Side-chain recognition between a minibinder and ArsR

The target was the regulatory protein ArsR from Spirochaetota.

Target sequence: MTEEERKRCELRAHMFKALAHPLRIYMLEKLKERPRCVCEMAKELGVDKSIVSKYLTQLKNAGIIEDKKRGTLVEYHLAASCVLELASCAESSVLEVRKKRLMI

Starting binder sequence: SAELLKLAIIALILAIEFLKIYLNMMDSPKLDKVRKEYDKLSKEADDAIINGASKKELDKYNDEMDKLWDKALKQ

Modelled complex:
């Protein structure tokens, strides 16, 4: 594996990791409906604002969402809307492979 | 709810399978400790899924997998 191939693999892994958590997927579903701030998201999820802020940062750093300043608030927007379609496609494929291998 | 339970299962499976692919592609000895932790955690998580674990238990495994992912990417 070349150094460039390794770096690209690591960048892609960051994106996949950002998607591979139930709260982060749920947050993306909420952002698909409309933009939200941290406080709003934390209330909807019933989760501490610090956890939501951490996850929004992970999603932003992966290029999946972006932030926009609206007065004194930071509003988060779904930037790569195709990632939810990707997650659904991967879900179907991965679940089918695992069903064949799980023996149940 | 049933929807949130399904989401916890799906996310955990994705985390397990994508990290497996990453660890197999990245042939670095620096990841050997992570691979050992992955083998143990993924087996426990798979068993929990098969045995119909609660959402609370699956949330625990999702958080543990998330931390292991962080460790893997930091190497």
């Amino acid at each position: 594996m070349t150094e460039e191939e390794r770096k690209r693999c690591e960048l892609r892994a960051h994106m996949f990791k950002a998607l591979a958590h139930p709260l982060r997927i749920y947050m993306l579903e909420k952002l698909k409906e409309r933009p939200r701030c941290v406080c709003e998201m934390a209330k909807e999820l019933g989760v501490d604002k610090s956890i939501v802020s951490k996850y929004l940062t992970q999603l932003k750093n992966a290029g999946i969402i972006e932030d926009k300043k609206r007065g004194t608030l930071v509003e988060y927007h779904l930037a790569a809307s195709c990632v939810l379609e990707l997650a659904s496609c991967a879900e179907s494929s991965v679940l089918e492979v695992r069903k064949k291998r799980l023996m149940i | 709810s049933a929807e949130l339970l399904k989401l916890a299962i799906i996310a955990l499976i994705l985390a397990i399978e994508f990290l497996k692919i990453y660890l197999n592609m990245m042939d670095s000895p620096k990841l050997d400790k992570v691979r050992k932790e992955y083998d143990k955690l993924s087996k426990e998580a798979d068993d929990a899924i098969i045995n119909g674990a609660s959402k609370k238990e699956l949330d625990k495994y999702n958080d543990e997998m998330d931390k292991l992912w962080d460790k893997a990417l930091k190497q």

Every structure and outcome described here came from computational prediction, and none was measured in an assay.

1. The binder changes A11->H and L73->R were predicted to be severely damaging. In the starting design, A11 on helix 1 sat against target H21 and P22, while binder L73 on helix 3 lay along target H14 and K17. The variant could not be placed reliably on the target. Histidine may have crowded a tight spot, and arginine may have been repelled by the target's K17. The starting design remained the template, the basis for further changes.

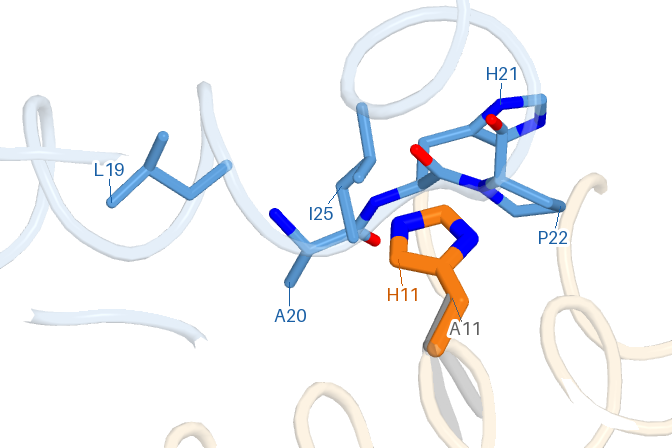
Binder change A11->H laid onto the template's pose near target H21, P22 and I25, with the old side chain gray, the new one orange and target residues blue. These views use one predicted model apiece and draw its polar contacts as dashes; the text follows the consensus of the predictions, so the two can differ.

2. Together, L14->W and E17->Q were expected to hurt. On helix 1, L14 had touched target A90, and the larger tryptophan also reached target L19, I25 and A87. Neutral glutamine, however, gave up the salt bridge to target R98 and only grazed target V94, and binder I50 lost contact with target L102. The broader nonpolar contact apparently did not offset these losses, or brought strain of its own. The template was kept.

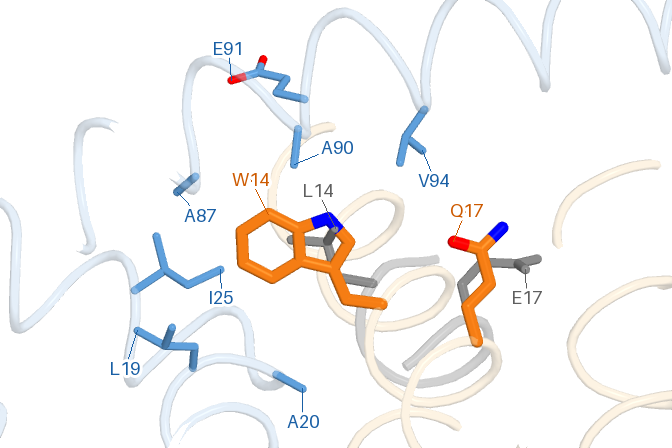
Binder changes L14->W and E17->Q, with target L19, I25, A87, A90 and V94.

3. The pair A11->R and N62->R was predicted to destabilize the complex greatly. Both original residues, one on helix 1 and the other on helix 3, had rested against target P22. No dependable binding mode emerged, perhaps because two long, charged side chains could not fit around that compact, nonpolar ring. Neither was retained.

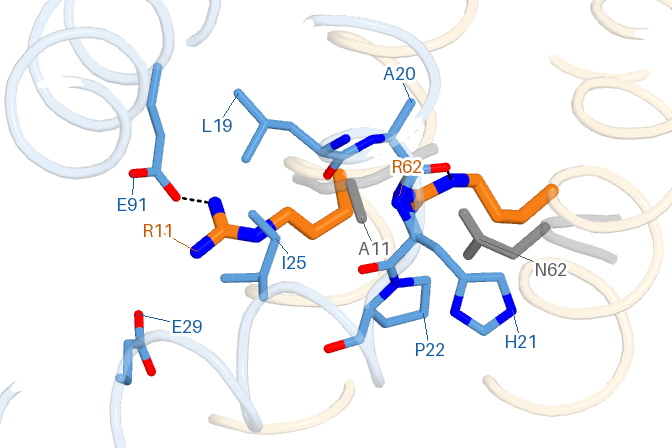
Binder changes A11->R and N62->R, with target H21, P22, I25 and E29.

4. For I10->T with A11->G, the predicted effect was positive. Binder I10 had lain against target E91 and L95; threonine kept the contact with E91 and added a hydrogen bond to it, giving the acidic residue a polar partner. Glycine, lacking alanine's methyl group, only brushed target A20, H21, P22 and I25, and may have let helix 1 settle more comfortably. Either change could have supplied the gain, and both entered the template.

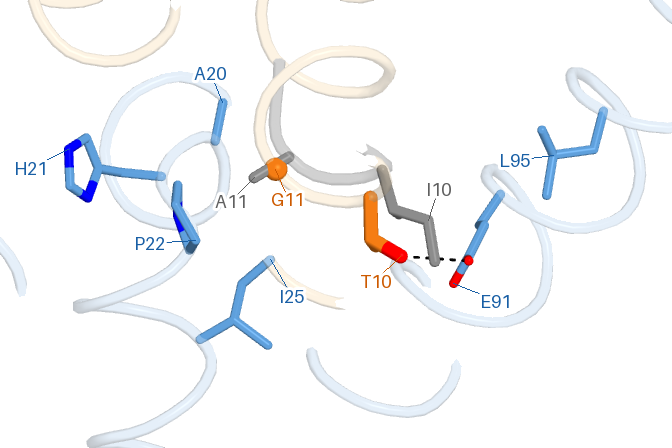
Binder changes I10->T and A11->G, with target H21, P22, E91 and L95.

5. The design carrying I21->W and I50->Y was predicted to be advantageous. Binder I21 on helix 1 had made no consistent contact, whereas tryptophan reached target C9, A13 and F16, a nonpolar patch suited to a broad aromatic ring. On helix 2, tyrosine exchanged isoleucine's contact with target L102 for glancing ones with target R98 and R101, and binder L73 lost a contact with target A13. The tryptophan offered the likelier explanation, although it was not tested alone. This design became the template.

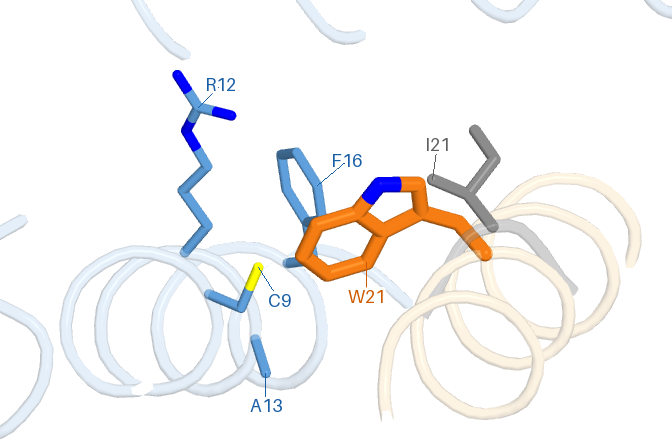
Binder change I21->W, with target C9, R12, A13 and F16.

6. The changes L5->G, I9->K and D63->M were expected to help. Binder position 5 had no lasting target contact before or after, position 9 continued to skim target L95, and methionine at 63 gave up a hydrogen bond to target H21. These sites did not explain the gain. Elsewhere, binder E3 and L4 now met target Y26 and binder I13 met target E91, while binder M26 left target E10, suggesting a small resettling of helix 1. All three changes passed into the template.

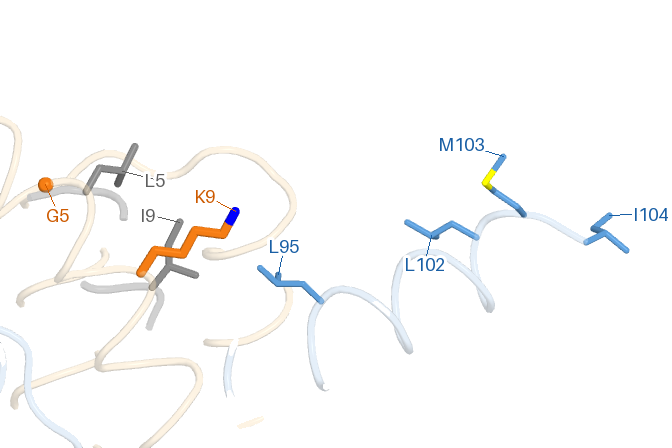
Binder changes I9->K and L5->G, with target L95, L102, M103 and I104.

7. With E3->S and L7->I, the predicted effect was strongly negative. Serine lost the contact that E3, near the start of helix 1, had made with target Y26. Isoleucine kept leucine's partners, target P22, I25 and Y26, but its branch next to the backbone may have altered the fit. Binder L14 parted from target A90, and binder Y50 shifted from target L95 to L102. A salt bridge gained between binder E17 and target R98 did not rescue the design, and the template stood.

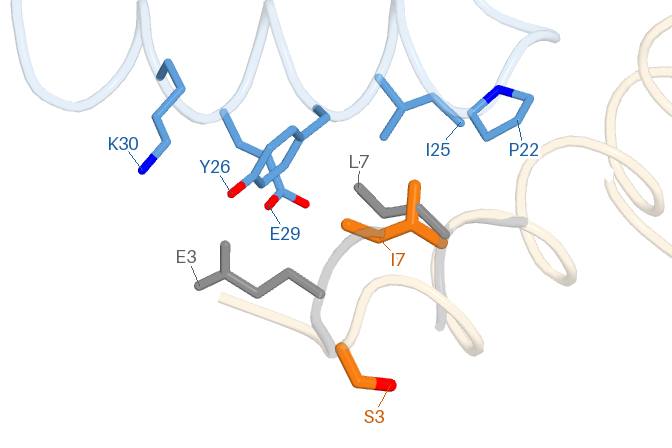
Binder changes E3->S and L7->I, with target P22, I25, Y26 and K30.

8. Combining A8->T, D66->F and D70->T was expected to hurt badly. In the template, A8 had only a marginal contact with target P22, but the two aspartates on helix 3 formed salt bridges: D66 with target K17 and R24, and D70 with target K17. The variant had no trustworthy bound structure. Stripping this basic patch of its acidic partners was a plausible cause, and the changes were discarded.

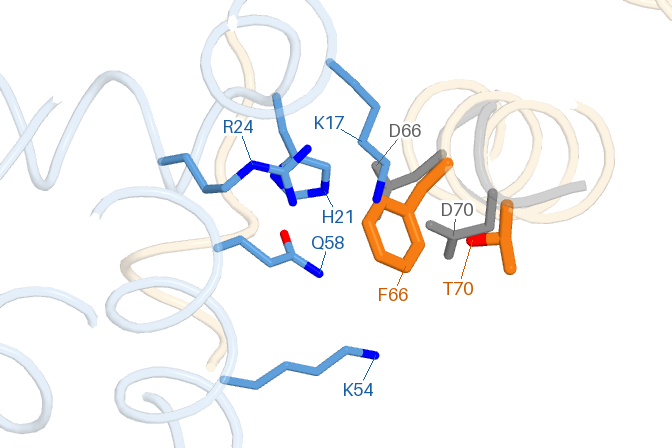
Binder changes D66->F and D70->T laid onto the template's pose, with target K17, H21 and R24.

9. The changes L7->F and W69->I were predicted to destabilize the complex severely. Binder L7 had fitted against target P22, I25 and Y26, and binder W69 on helix 3 had covered target A13 and K17. The new arrangement was too uncertain to read. A rigid ring may have overfilled the first site, or isoleucine underfilled the second, even though both stayed hydrophobic. The template was unchanged.

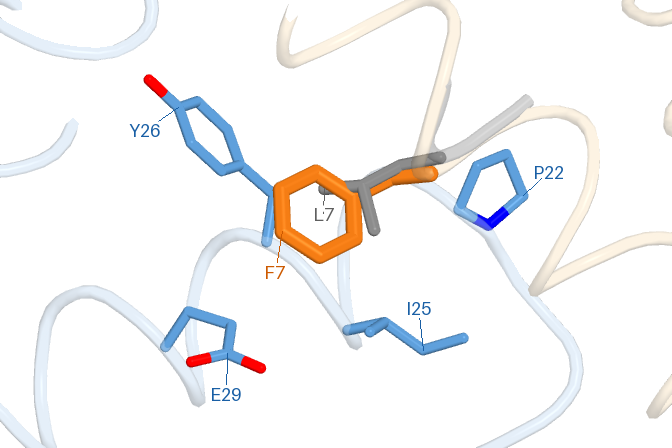
Binder change L7->F, with target P22, I25, Y26 and E29.

10. A design with W21->F and L73->V was predicted to be highly damaging. Each change shortened a contacting side chain: W21 had spanned target C9, A13 and F16, and L73 had reached target H14 and K17. The binder found no convincing position, possibly because the smaller residues fell short of those surfaces. Neither change was carried forward.

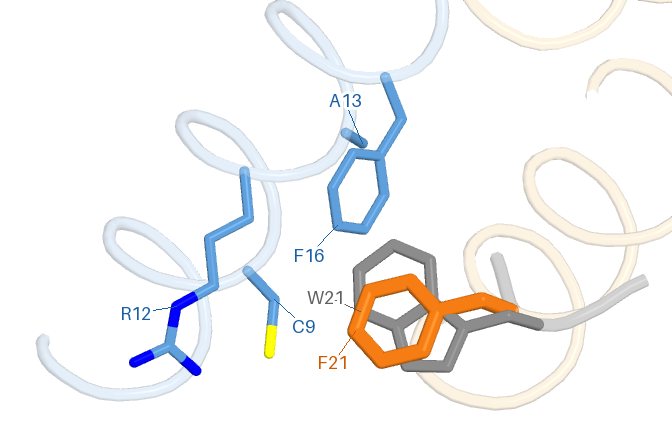
Binder change W21->F, with target C9, R12, A13 and F16.

11. The predicted effect of G11->L with L14->I was sharply negative. Binder G11 had lain just at the surface formed by target A20, H21, P22 and I25, while binder L14 had nestled among target A20, A87 and A90. No reliable complex was obtained. Leucine probably needed more room than the glycine site offered, and isoleucine may have matched the three alanines poorly. The template was retained.

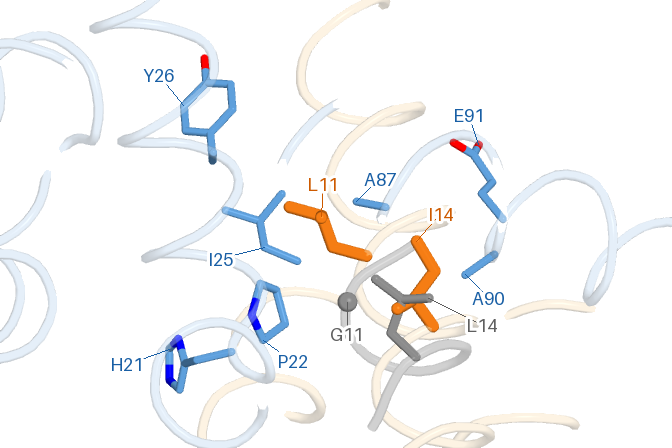
Binder changes G11->L and L14->I, with target H21, P22, I25, A87 and A90.

12. Introducing Y22->F and D70->Q was expected to hurt considerably. Phenylalanine on helix 1 preserved tyrosine's contact with target A13, but glutamine reduced the salt bridge with target K17 to a faint touch. Binder Y50 also moved from target L95 and R98 to L102. The lost charge seemed the likelier cause, in keeping with design 8, though a role for the tyrosine hydroxyl could not be excluded. Both changes were dropped.

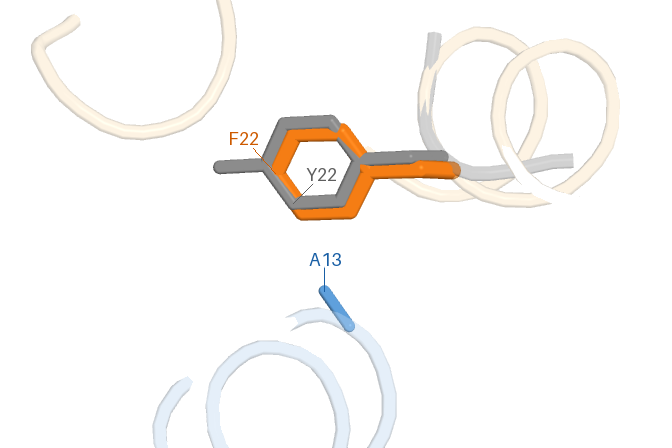
Binder change Y22->F, with target A13.

13. The pair L7->I and Y50->M was predicted to be very damaging. Isoleucine again met target P22, I25 and Y26, while methionine touched target R98 and L102 in place of L95 and R98. New contacts joined binder K9 to target L95, and binder E17 and D46 to target R98. Yet, as in design 7, binder position 3 lost target Y26 and binder L14 lost target A90. The repetition suggested that isoleucine at 7 disturbed the seating of helix 1. The template stayed in place.

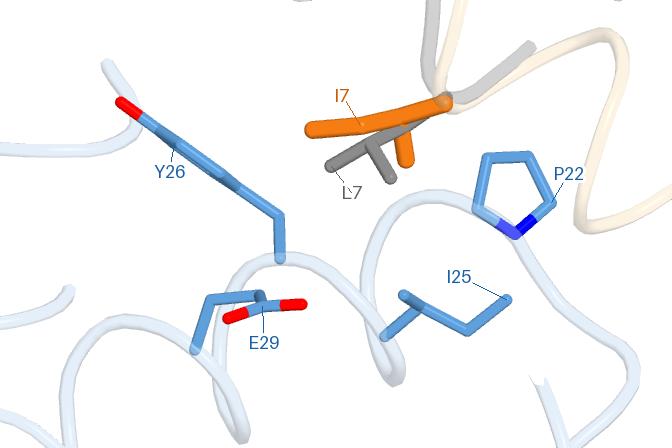
Binder change L7->I, with target P22, I25, Y26 and E29.

14. Together, G11->I and I13->Y were predicted to destabilize the complex greatly. Binder I13 had packed against target E91, V94 and L95, and binder G11 had faced the target loop at A20 and H21. The variant's placement was unresolved. Added bulk at either site could have held helix 1 away from the target, and the design was set aside.

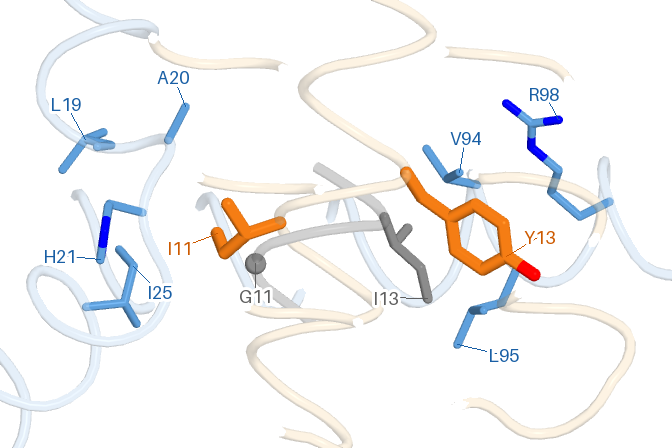
Binder changes G11->I and I13->Y, with target A20, H21, I25, V94, L95 and R98.

15. For L14->I and D66->I, the predicted effect was large and negative. Isoleucine at 66 could not reproduce aspartate's salt bridges to target K17 and R24, and at 14 it presented a different shape to target A20, A87 and A90. Without a credible bound structure, neither explanation could be confirmed, although both positions had been altered in earlier unfavorable designs. The template was kept.

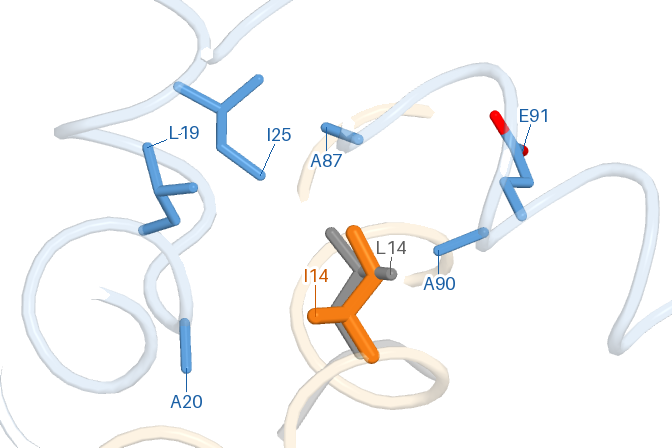
Binder change L14->I, with target L19, A20, A87 and A90.

16. The changes E3->M, L7->M and G11->W were expected to hurt severely. The original residues ran along one face of helix 1, opposite the target stretch from A20 to Y26. The variant took up no well-defined position. Tryptophan in place of glycine was the most obvious source of crowding, but the flexible methionines may also have loosened the fit around target Y26. None of the three was adopted.

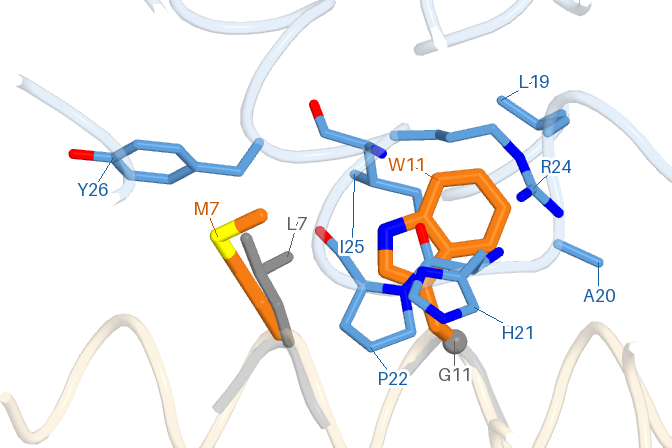
Binder changes G11->W and L7->M laid onto the template's pose, with target A20, H21, P22, I25 and Y26.

17. A design with F18->L and W21->M was predicted to be deeply damaging. In the template both rings had met target F16, with binder F18 also touching target A90 and binder W21 touching target C9 and A13. The variant's contacts could not be assigned with confidence. Smaller, nonaromatic side chains probably could not replace the broad ring surfaces, and the template stood.

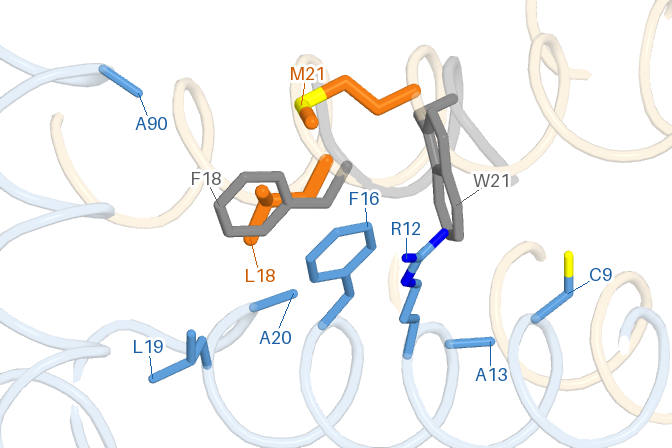
Binder changes F18->L and W21->M, with target C9, A13, F16 and A90.

18. The combination of L7->I, F18->L and W21->F was predicted to destabilize the complex strongly. It reshaped the residue facing target P22, I25 and Y26 and shrank both residues facing target F16. No secure binding mode was found. Each change had already appeared in an unfavorable design, but never alone, so their shares of the loss remained unknown. They were not kept.

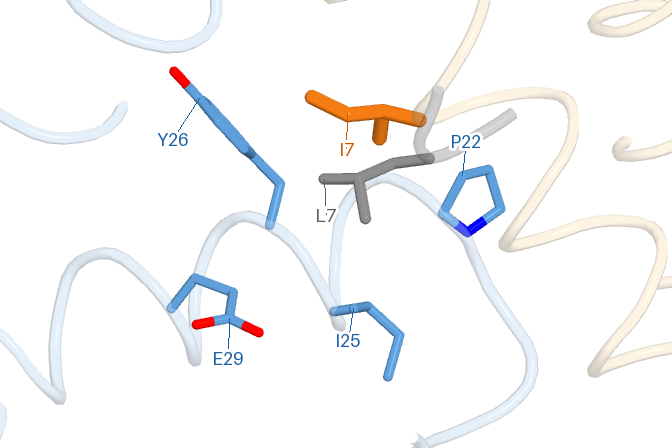
Binder change L7->I, shown beside target P22, I25, Y26 and E29.

The best design overall was design 6, which carried L5->G, I9->K, I10->T, A11->G, I21->W, I50->Y and D63->M. Relative to the start, these changes were together predicted to stabilize the complex greatly.

Final binder sequence: SAELGKLAKTGLILAIEFLKWYLNMMDSPKLDKVRKEYDKLSKEADDAIYNGASKKELDKYNMEMDKLWDKALKQ

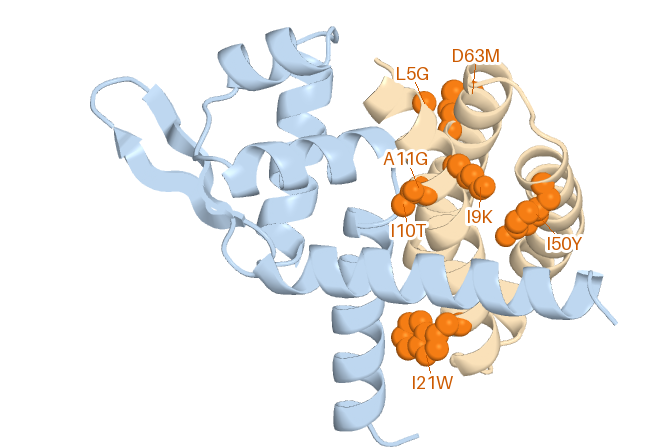
The whole final complex, with the target pale blue, the binder pale orange and the side chains that differ from the start as orange spheres.

The predictions favored a binder whose first helix fitted closely along a largely nonpolar target surface. Leucine at binder position 7 suited target P22, I25 and Y26; isoleucine at 13 suited target E91, V94 and L95; and leucine at 14 suited target A20, A87 and A90. Phenylalanine at 18 and tryptophan at 21 gave aromatic cover to target F16 and its neighbors. Among these larger residues, the favored design had glycine at 11, opposite the target loop, and threonine at 10 as a hydrogen-bond partner for target E91.

On helix 3, the predictions favored acidic residues at 66 and 70 opposite target K17 and R24, supported by large hydrophobic side chains at 69 and 73. Helix 2 contributed D46 and Y50 beside target R98.

Because changes always came in groups, each preference was an inference. The predictions argued most consistently against bulk at binder position 11, and also against isoleucine at 7 or 14, smaller side chains at 18 and 21, and loss of negative charge at 66 or 70. Keeping a residue hydrophobic was not enough to preserve predicted binding, as its size and branching also appeared to matter.